# Point mutations in an antibody Fv directed at streptococcal PcsB

The surface covered by this antibody Fv combines a patch of β-strands with the adjoining loops, and presents aromatic, aliphatic and acidic side chains along with exposed backbone. It belongs to PcsB, a Streptococcus peptidoglycan hydrolase also described as secreted antigen GbpB/SagA. All structures and outcomes reported here are computational predictions, and none has been measured experimentally.

Target sequence, possibly a single domain of the protein: MLLNFKLFSQKDTPWAGDWWGDAASWGANAARDGFRTGTTPEVGAIISWNDGALGHVAYVTAVNEEGQIQVLEANYRGQQWVDNFRDWFNPMDTIGEITYIYNN

Starting Fv: VH: QVQLVQSGAEVKKPGSSVKVSCKASGGTFDTAAIIWVRQAPGQGLEWMGRIFPIIDIANYAQKFQGRVTITADKSTTTAYMELSSLRSEDTAVYYCARGAGDRSSRALIDWGQGTLVTVSS VL: DIQMTQSPSTLSASVGDRVTITCRASQSISNYLAWYQQKPGKAPKLLIYKASNLQSGVPSRFSGSGSGTEFTLTISSLQPDDFATYYCQQGKDLPLTFGQGTKLEIK

A model of the two together, with the target as the first chain:
């Protein structure tokens, strides 16, 4: 998980990714650990897709009024670095159950 | 208008390290990419690496892997590039630049003024 | 790594000329190409992004075209201020890579 970074480095908290396992489990595990979660995109949130397998996570960097987002992510179509690969996209057009994990 | 102001010129001995700063003002810093490029005298441009400050993740060109560290301080909107184990071939002007965080804007939109680093005995 | 090759390496032209500089990529980069102008002792300045989009504040005599592997920068009527070295840069994949440069000399 290349996004297993200092999600909450601005606070004296452990790395989130150290405790949350596969990307598909991040939403549920974050909620159990007391993080705010939801279905509304927000800049600075982690988006988690539960696709029934390993899932996927990304960091939301932009949101527009059409419900599209931009994200930073790794392993998008096998790419091994973090980048904005998708430009603007509608997350509701993607496969998997979406949970946002909010940073505060 | 975004401005990137770099630290001043440095003269270094082989084997030492240099840390160049890049202070951004105006425009976005956290969600932008901050890129480091160098230019040896009379030569072209060479990408060294970049950082996304909002997630504190850097990528480096393979040539510099193990010798370069790129960091960012969001509270001061300042990025840093540290190059260690300097050799004479590292004599160059070092630039920071800002890219937008999207793929279509991987162009280097705003550039610092450059920092000359001279490595000599 | 994606290699970028510019031609010509040096170009001499007169004020008022139409000037074209080409850039080839070793593999398709779609439209993820930028052009920069650099004058001696100065940082590069972005001219064109996404192959054909003019950066804000850049004179309209500059234009870019191309996609895939072959790209051109055109100056429709060369001005004295356009004496500089020009670089292309691909933004498709890491590492970001630049062409070797084209020095434009005004006769």
């Amino acid at each position: 998980m290349l996004l297993n970074f200092k999600l909450f480095s601005q606070k004296d908290t452990p790395w989130a990714g150290d405790w949350w396992g596969d990307a598909a489990s991040w939403g549920a595990n974050a909620a159990r650990d007391g993080f705010r979660t939801g279905t509304t995109p927000e800049v600075g949130a982690i988006i988690s897709w539960n696709d029934g397998a390993l899932g996927h996570v990304a960091y939301v960097t932009a949101v527009n009024e059409e419900g599209q987002i931009q994200v930073l992510e790794a392993n998008y179509r096998g790419q091994q670095w973090v980048d904005n690969f998708r430009d603007w996209f509608n997350p509701m057009d993607t496969i998997g159950e979406i949970t946002y994990i909010y940073n505060n | 208008q975004v401005q990137l102001v770099q630290s001043g010129a440095e003269v270094k001995k082989p084997g030492s390290s240099v840390k160049v700063s890049c202070k951004a003002s105006g425009g976005t810093f956290d969600t932008a990419a901050i890129i480091w490029v160098r230019q040896a005298p009379g030569q072209g441009l060479e990408w060294m690496g970049r950082i996304f400050p909002i997630i504190d993740i850097a990528n480096y060109a393979q040539k510099f892997q193990g010798r370069v560290t790129i960091t960012a301080d969001k509270s001061t909107t300042t990025a840093y590039m540290e190059l260690s184990s300097l050799r004479s071939e590292d004599t160059a002007v070092y630039y920071c630049a800002r890219g937008a965080g999207d793929r279509s804007s991987r162009a280097l939109i705003d550039w610092g003024q450059g920092t000359l680093v001279t490595v000599s005995s | 790594d994606i290699q970028m090759t510019q031609s010509p390496s040096t170009l001499s032209a007169s004020v008022g000329d139409r000037v074209t500089i080409t850039c080839r990529a070793s593999q398709s980069i779609s439209n993820y190409l930028a052009w920069y102008q650099q004058k001696p002792g100065k940082a590069p300045k972005l001219l064109i992004y996404k192959a054909s989009n003019l950066q804000s504040g850049v004179p309209s005599r500059f234009s870019g075209s191309g996609s895939g592997t072959e790209f051109t920068l055109t100056i429709s009527s060369l001005q004295p201020d356009d004496f500089a070295t020009y670089y292309c840069q691909q933004g498709k994949d890491l590492p970001l890579t630049f062409g070797q440069g084209t020095k434009l000399e005004i006769k």

Binder residues are marked HC (heavy chain) or LC (light chain) and are numbered sequentially along each chain, not by an antibody numbering scheme. Each round compares one mutation with the parent sequence, meaning the best design up to that point.

In the starting complex, most contacts come from CDR-H2. HC Arg50 forms a salt bridge with target Asp83 and a hydrogen bond to the backbone of target Val82. HC Phe52 rests against target Leu72 and Asp83, HC Ile54 against target Tyr59, HC Ile55 against target Tyr59 and Leu72, and HC Ile57 against target Val82. In CDR-H3, HC Arg106 also pairs with target Asp83, while HC Asp102 lies near the like-charged target Asp87. LC Leu94, in CDR-L3, meets target Trp81.

## Round 1: HC I55G

HC I55G, in CDR-H2, is predicted to be neutral. The isoleucine lies against target Tyr59 and Leu72, whereas glycine only grazes target Lys6. Elsewhere, HC Arg103 gains a contact with target Asn84, and HC Ser104 with target Asp87. These CDR-H3 contacts may offset the lost hydrophobic packing. The parent sequence is unchanged.

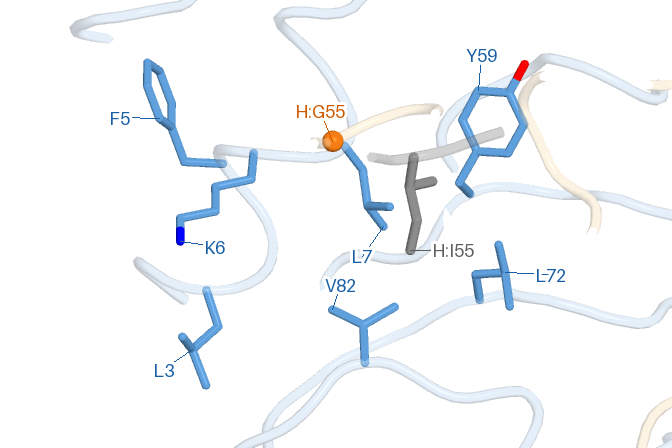
HC I55G near target Lys6, Tyr59 and Leu72, with the old residue in gray, the new one in orange and target residues in blue. These views use one predicted model apiece and draw its polar contacts as dashes; a bond that most other predictions lack is treated as absent in the text.

## Round 2: HC D56S

Predicted affinity stays about level with HC D56S. Neither aspartate nor serine makes a lasting contact with the target from this CDR-H2 position, which probably explains why removing the charge matters so little. The backbone of HC Gly101 acquires a hydrogen bond to target Gln70, with no evident net benefit, and HC Asp56 is retained.

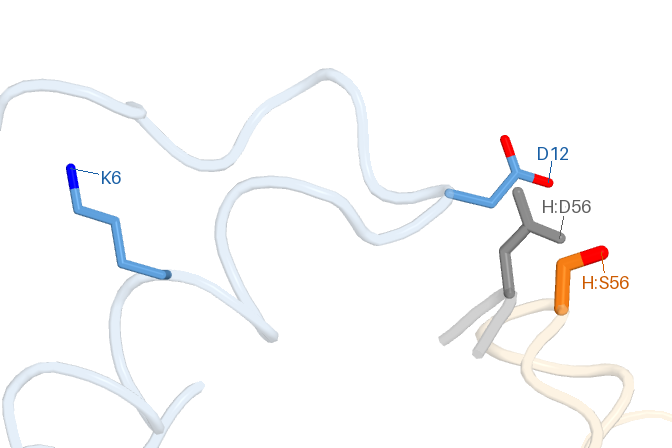
HC D56S, shown with target Lys6 and Asp12.

## Round 3: HC F52G

With HC F52G, the Fv is far less likely to bind, by the model. The phenyl ring normally spans target Leu72 and Asp83, linking the strand and loop portions of the site. Without it, the Fv cannot be placed reliably on the target, so no new contacts can be assigned. Loss of a central packing surface is a plausible cause, perhaps compounded by greater flexibility in CDR-H2. The mutation is discarded.

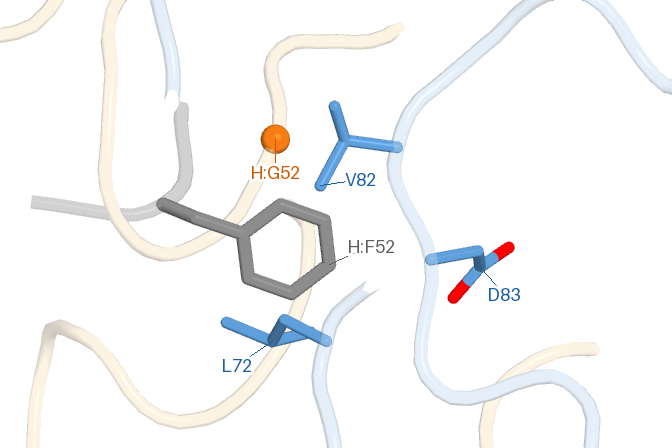
HC F52G beside target Leu72, Val82 and Asp83.

## Round 4: HC I55Y

HC I55Y is expected to reduce affinity. Isoleucine contacts target Tyr59 and Leu72, but the position of the tyrosine variant on the target is too uncertain for its contacts to be described. Since glycine is tolerated here in the same background, difficulty accommodating a large ring seems a likelier explanation than the simple loss of isoleucine. The parent sequence stands.

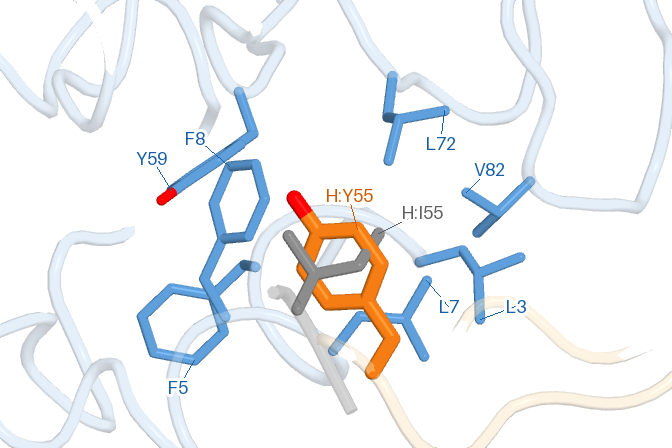
HC I55Y among target residues including Leu7, Phe8, Tyr59 and Leu72.

## Round 5: HC D102N

The CDR-H3 mutation HC D102N is roughly equivalent to the parent sequence by the score. Aspartate places a negative charge close to target Asp87, and the similarly sized but uncharged asparagine settles against that residue. Relieving a like-charge pair is often useful, but the repulsion here may be weak or screened by solvent. The mutation is not carried forward.

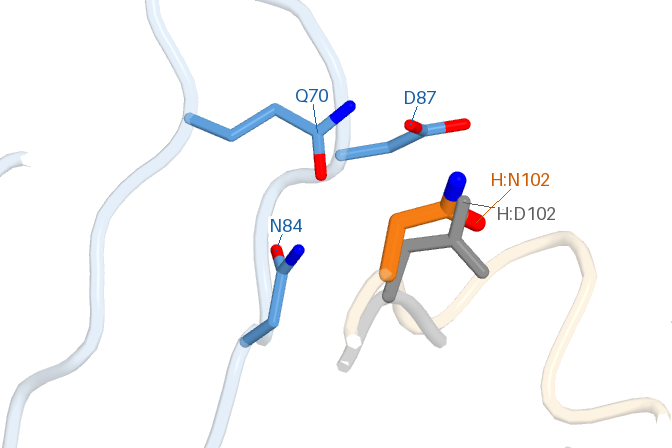
HC D102N with target Gln70, Asn84 and Asp87.

## Round 6: HC G101I

Predicted affinity rises with HC G101I. Glycine at this CDR-H3 position makes only marginal contact with target Asn84. Isoleucine reaches the target strand residues Thr61 and Leu72, and its backbone forms a hydrogen bond to target Asn84. The branched hydrocarbon plausibly covers nonpolar surface that glycine leaves open, and it may also restrict the loop's motion. HC G101I enters the parent sequence.

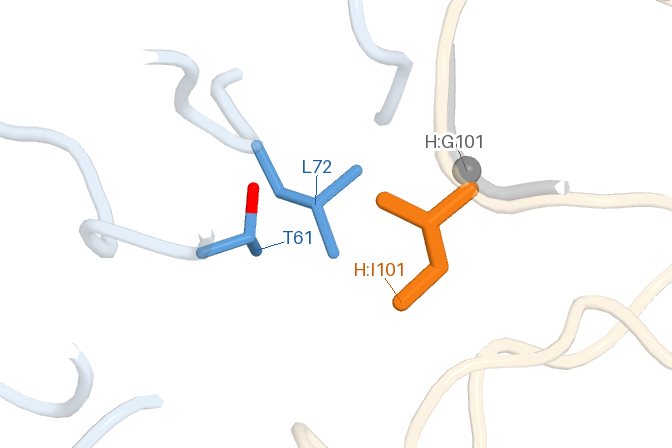
HC G101I next to target Thr61 and Leu72.

## Round 7: HC I54F

HC I54F, in CDR-H2, is predicted to be deleterious. Phenylalanine keeps the isoleucine's contact with target Tyr59 and extends to target Leu72, but HC Ile55 and HC Ile101 both lose their contact with that leucine. The ring appears to compete with its own neighbors for the same surface, so a contact gained at one position can be a poor trade overall. HC Ile54 is kept.

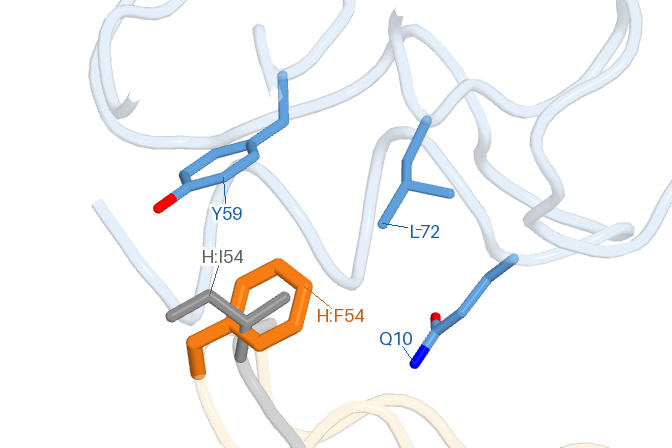
HC I54F with target Gln10, Tyr59 and Leu72.

## Round 8: HC R103W

By the model, HC R103W leaves the Fv about as likely to bind as before. In the parent sequence, this CDR-H3 arginine hydrogen-bonds to the backbone of target Asn84. Tryptophan bonds to target Asp83 instead, and the Fv shifts on the target. The backbone of HC Asp102 gains a hydrogen bond to target Asn84, while HC Ile101 parts from target Leu72. Gains and losses seem to cancel, and the mutation is not adopted.

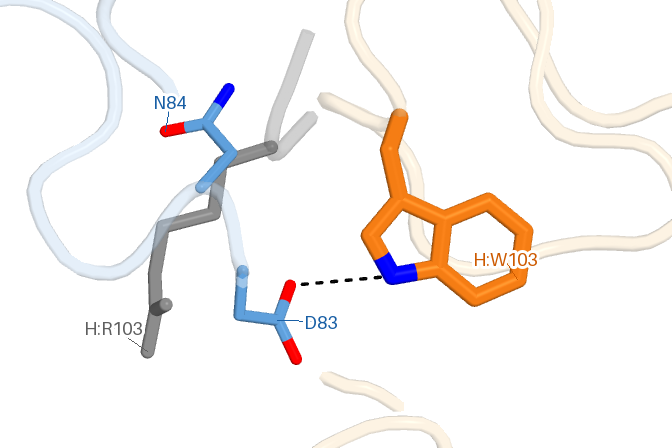
HC R103W near target Asp83 and Asn84, with the previous binder superimposed on the new pose.

## Round 9: HC R50Y

Predicted affinity falls with HC R50Y. Tyrosine preserves the hydrogen bond from this CDR-H2 position to the backbone of target Val82, but it cannot reproduce the arginine's salt bridge with target Asp83. The comparison suggests that the positive charge is an important part of the arginine's contribution. The parent sequence retains HC Arg50.

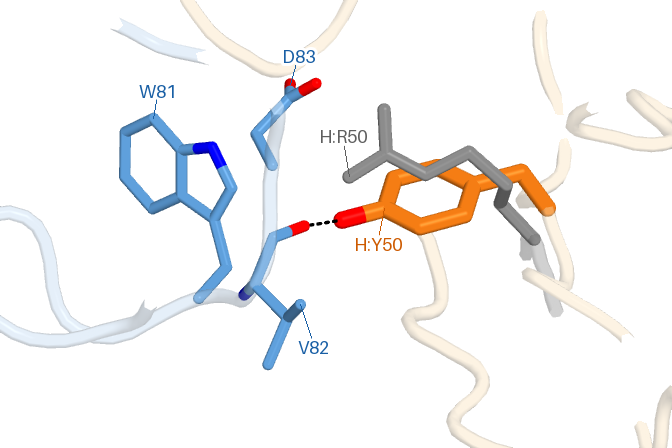
HC R50Y alongside target Trp81, Val82 and Asp83.

## Round 10: HC D102F

HC D102F is inferior by the score. In the current parent sequence, the aspartate only brushes target Gln70 and Asn84. Phenylalanine lies against target Thr61 and Ala62, and its backbone hydrogen-bonds to target Gln70. These added contacts do not explain the result, and they show that a more extensive interface need not be favored. The mutation is dropped.

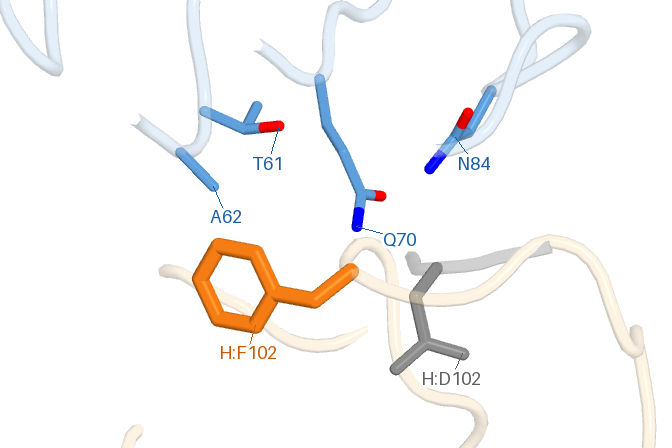
HC D102F with target Thr61, Ala62, Gln70 and Asn84.

## Round 11: LC L94F

LC L94F, in CDR-L3, is expected to leave affinity essentially unchanged. Leucine contacts target Trp81, and phenylalanine maintains this contact while also reaching target Asp83. A nonpolar ring generally gains little from lying beside a carboxylate, which may be why the extra reach brings no advantage. The parent sequence stays as it is.

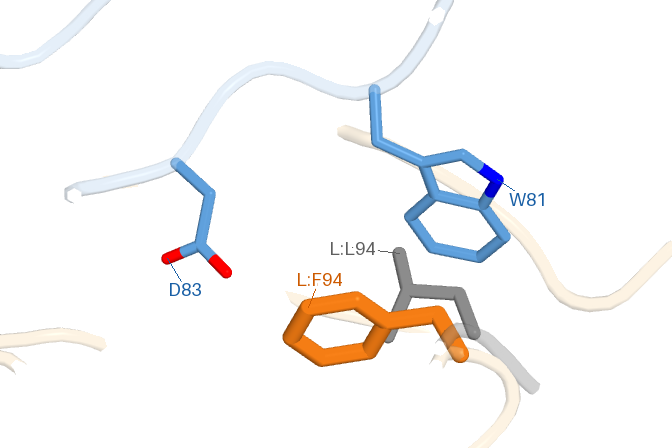
LC L94F beside target Trp81 and Asp83.

## Round 12: LC L94M

LC L94M is predicted to be beneficial. Like leucine, methionine rests against target Trp81, but now the framework residue HC Trp47 and the neighboring LC Pro95 also meet that tryptophan. An unbranched, flexible side chain may let the indole settle between the two antibody chains more readily than leucine or phenylalanine does. LC L94M joins HC G101I in the parent sequence.

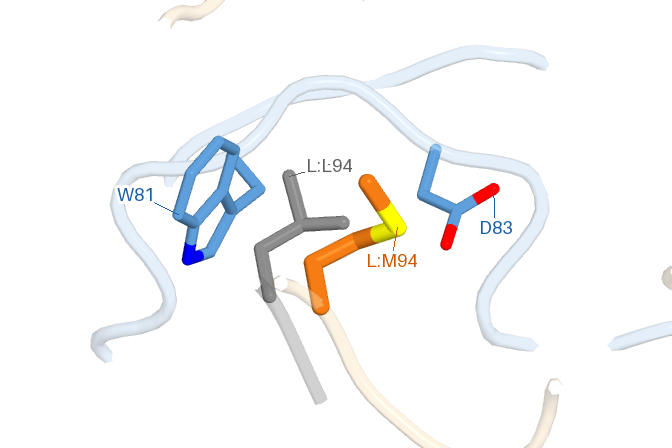
LC L94M beside target Trp81 and Asp83.

## Round 13: HC I101T

Predicted affinity falls sharply with HC I101T. Threonine makes a backbone hydrogen bond to target Asn84 but lacks the isoleucine's packing against target Thr61. The losses extend further: HC Arg103 gives up its hydrogen bond to the backbone of target Asn84 and its contact with target Asp87, and LC Pro95 separates from target Trp81.

Threonine is β-branched like isoleucine, but smaller and polar. Taken with the earlier comparison to glycine, this suggests that the position needs hydrophobic bulk, possibly to seat the rest of CDR-H3. HC Ile101 remains.

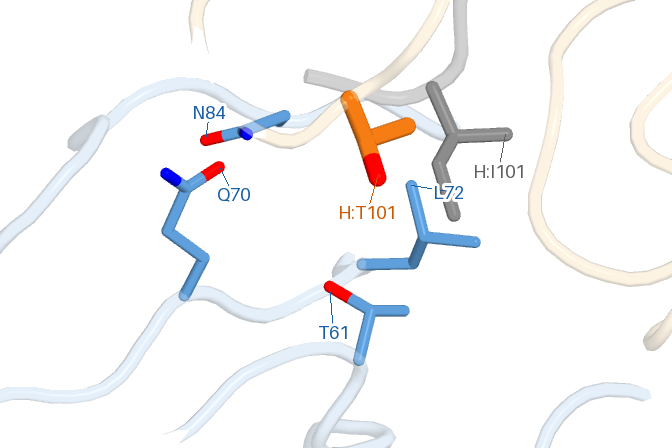
HC I101T among target Thr61, Gln70, Leu72 and Asn84.

## Round 14: HC F52W

HC F52W makes the Fv less likely to bind, by the model. Tryptophan covers target Leu72, Val82 and Asp83, as phenylalanine does in the parent sequence, and adds a hydrogen bond to the backbone of target Val82. The Fv moves, however. HC Arg106 gains packing against target Asp83 and LC Asp93 against target Trp81, but HC Trp47 and LC Pro95 lose that tryptophan, and HC Arg103 loses its hydrogen bond to the backbone of target Asn84. Accommodating the larger ring appears to cost more than the new bond returns, and HC Phe52 is kept.

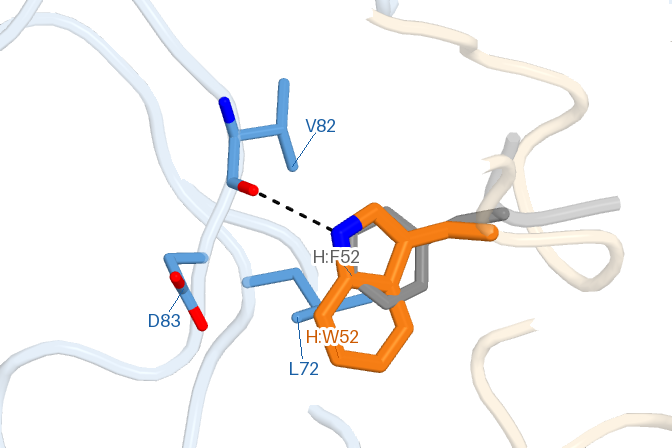
HC F52W with target Leu72, Val82 and Asp83.

## Round 15: HC I54W

HC I54W is predicted to be strongly deleterious. Tryptophan contacts target Leu72 in place of the isoleucine's partner, target Tyr59. HC Ile55 loses both of those target residues, and HC Trp47 loses target Trp81. New hydrogen bonds, from HC Arg106 to the backbone of target Asn84 and from LC Tyr32 to target Asp87, do not compensate. As with phenylalanine here, a bulky ring seems to disrupt the neighboring hydrophobic contacts. The mutation is rejected.

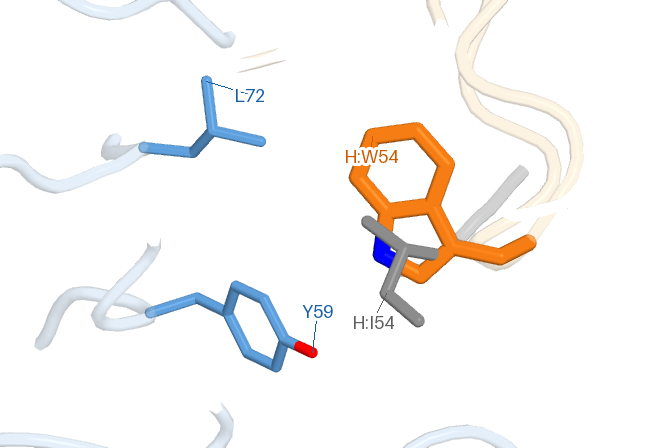
HC I54W near target Tyr59 and Leu72.

## Round 16: HC I54M

HC I54M is expected to reduce affinity. Methionine and isoleucine both lie against target Tyr59, so the contacts do not account for the difference. Methionine, phenylalanine and tryptophan are all longer than isoleucine and lack its β-branch, which suggests that a compact, branched shape suits this position. The parent sequence is unchanged.

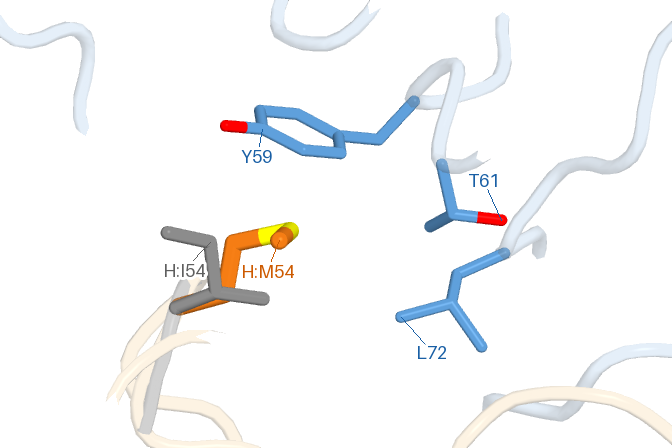
HC I54M with target Tyr59, Thr61 and Leu72.

## Round 17: HC I55V

By the score, HC I55V is inferior to the parent sequence. Valine keeps the contacts with target Tyr59 and Leu72 and adds one with target Leu7, while LC Pro95 loses contact with target Trp81. That distant loss may contribute, but the local contacts offer no clear explanation. Smaller size alone is an unconvincing reason, because glycine is neutral here, although in an earlier parent sequence. HC Ile55 is retained.

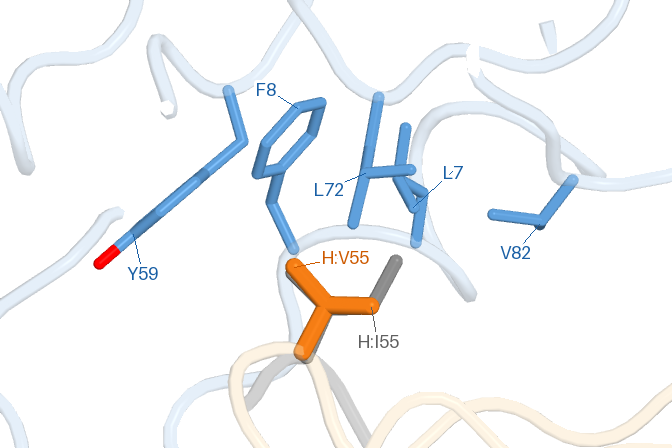
HC I55V among target Leu7, Phe8, Tyr59, Leu72 and Val82.

## The resulting design: HC G101I/LC L94M

The best design overall carries HC G101I/LC L94M. By the model, it is far more likely to bind than the starting Fv, although its interface is predicted with only moderate confidence.

Final Fv: VH: QVQLVQSGAEVKKPGSSVKVSCKASGGTFDTAAIIWVRQAPGQGLEWMGRIFPIIDIANYAQKFQGRVTITADKSTTTAYMELSSLRSEDTAVYYCARGAIDRSSRALIDWGQGTLVTVSS VL: DIQMTQSPSTLSASVGDRVTITCRASQSISNYLAWYQQKPGKAPKLLIYKASNLQSGVPSRFSGSGSGTEFTLTISSLQPDDFATYYCQQGKDMPLTFGQGTKLEIK

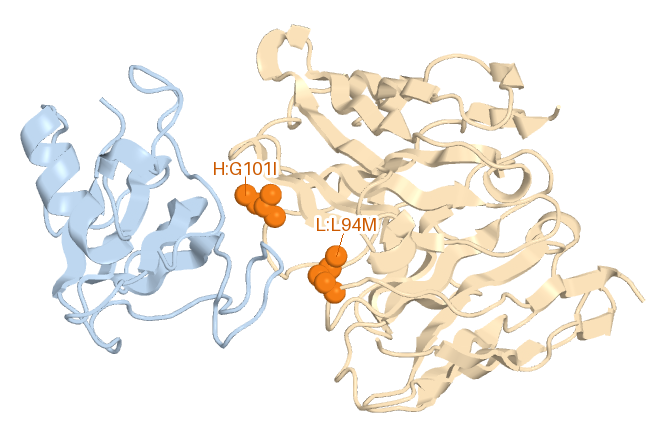
The whole final complex, with the target in pale blue, the Fv in pale orange and the side chains of HC Ile101 and LC Met94 as orange spheres.

## What the predictions favor at this site

On the target strands, the predictions favor closely fitted hydrophobic side chains: HC Ile54 against target Tyr59, HC Phe52 against target Leu72 and the adjacent loop, and HC Ile101 against target Thr61. HC Ile55 contacts target Tyr59 and Leu72, and no tested replacement improves on it, though it may not be essential.

Along the target loop from Trp81 to Asp87, they favor positive charge and hydrogen bonds to the backbone. HC Arg50 and HC Arg106 pair with target Asp83, and the tyrosine substitution supports the need for charge at the first of these. HC Arg50 and HC Asn59 bond to the backbone of target Val82, and the more replaceable HC Arg103 to that of target Asn84. Target Trp81 is best served by the flexible LC Met94, flanked by HC Trp47 and LC Pro95.

The predictions disfavor removing or enlarging the ring at HC 52, longer side chains at HC 54, tyrosine or valine at HC 55, a small or polar residue at HC 101, and phenylalanine at HC 102. They also caution against adding bulk to gain one contact when it displaces those that other binder residues already make.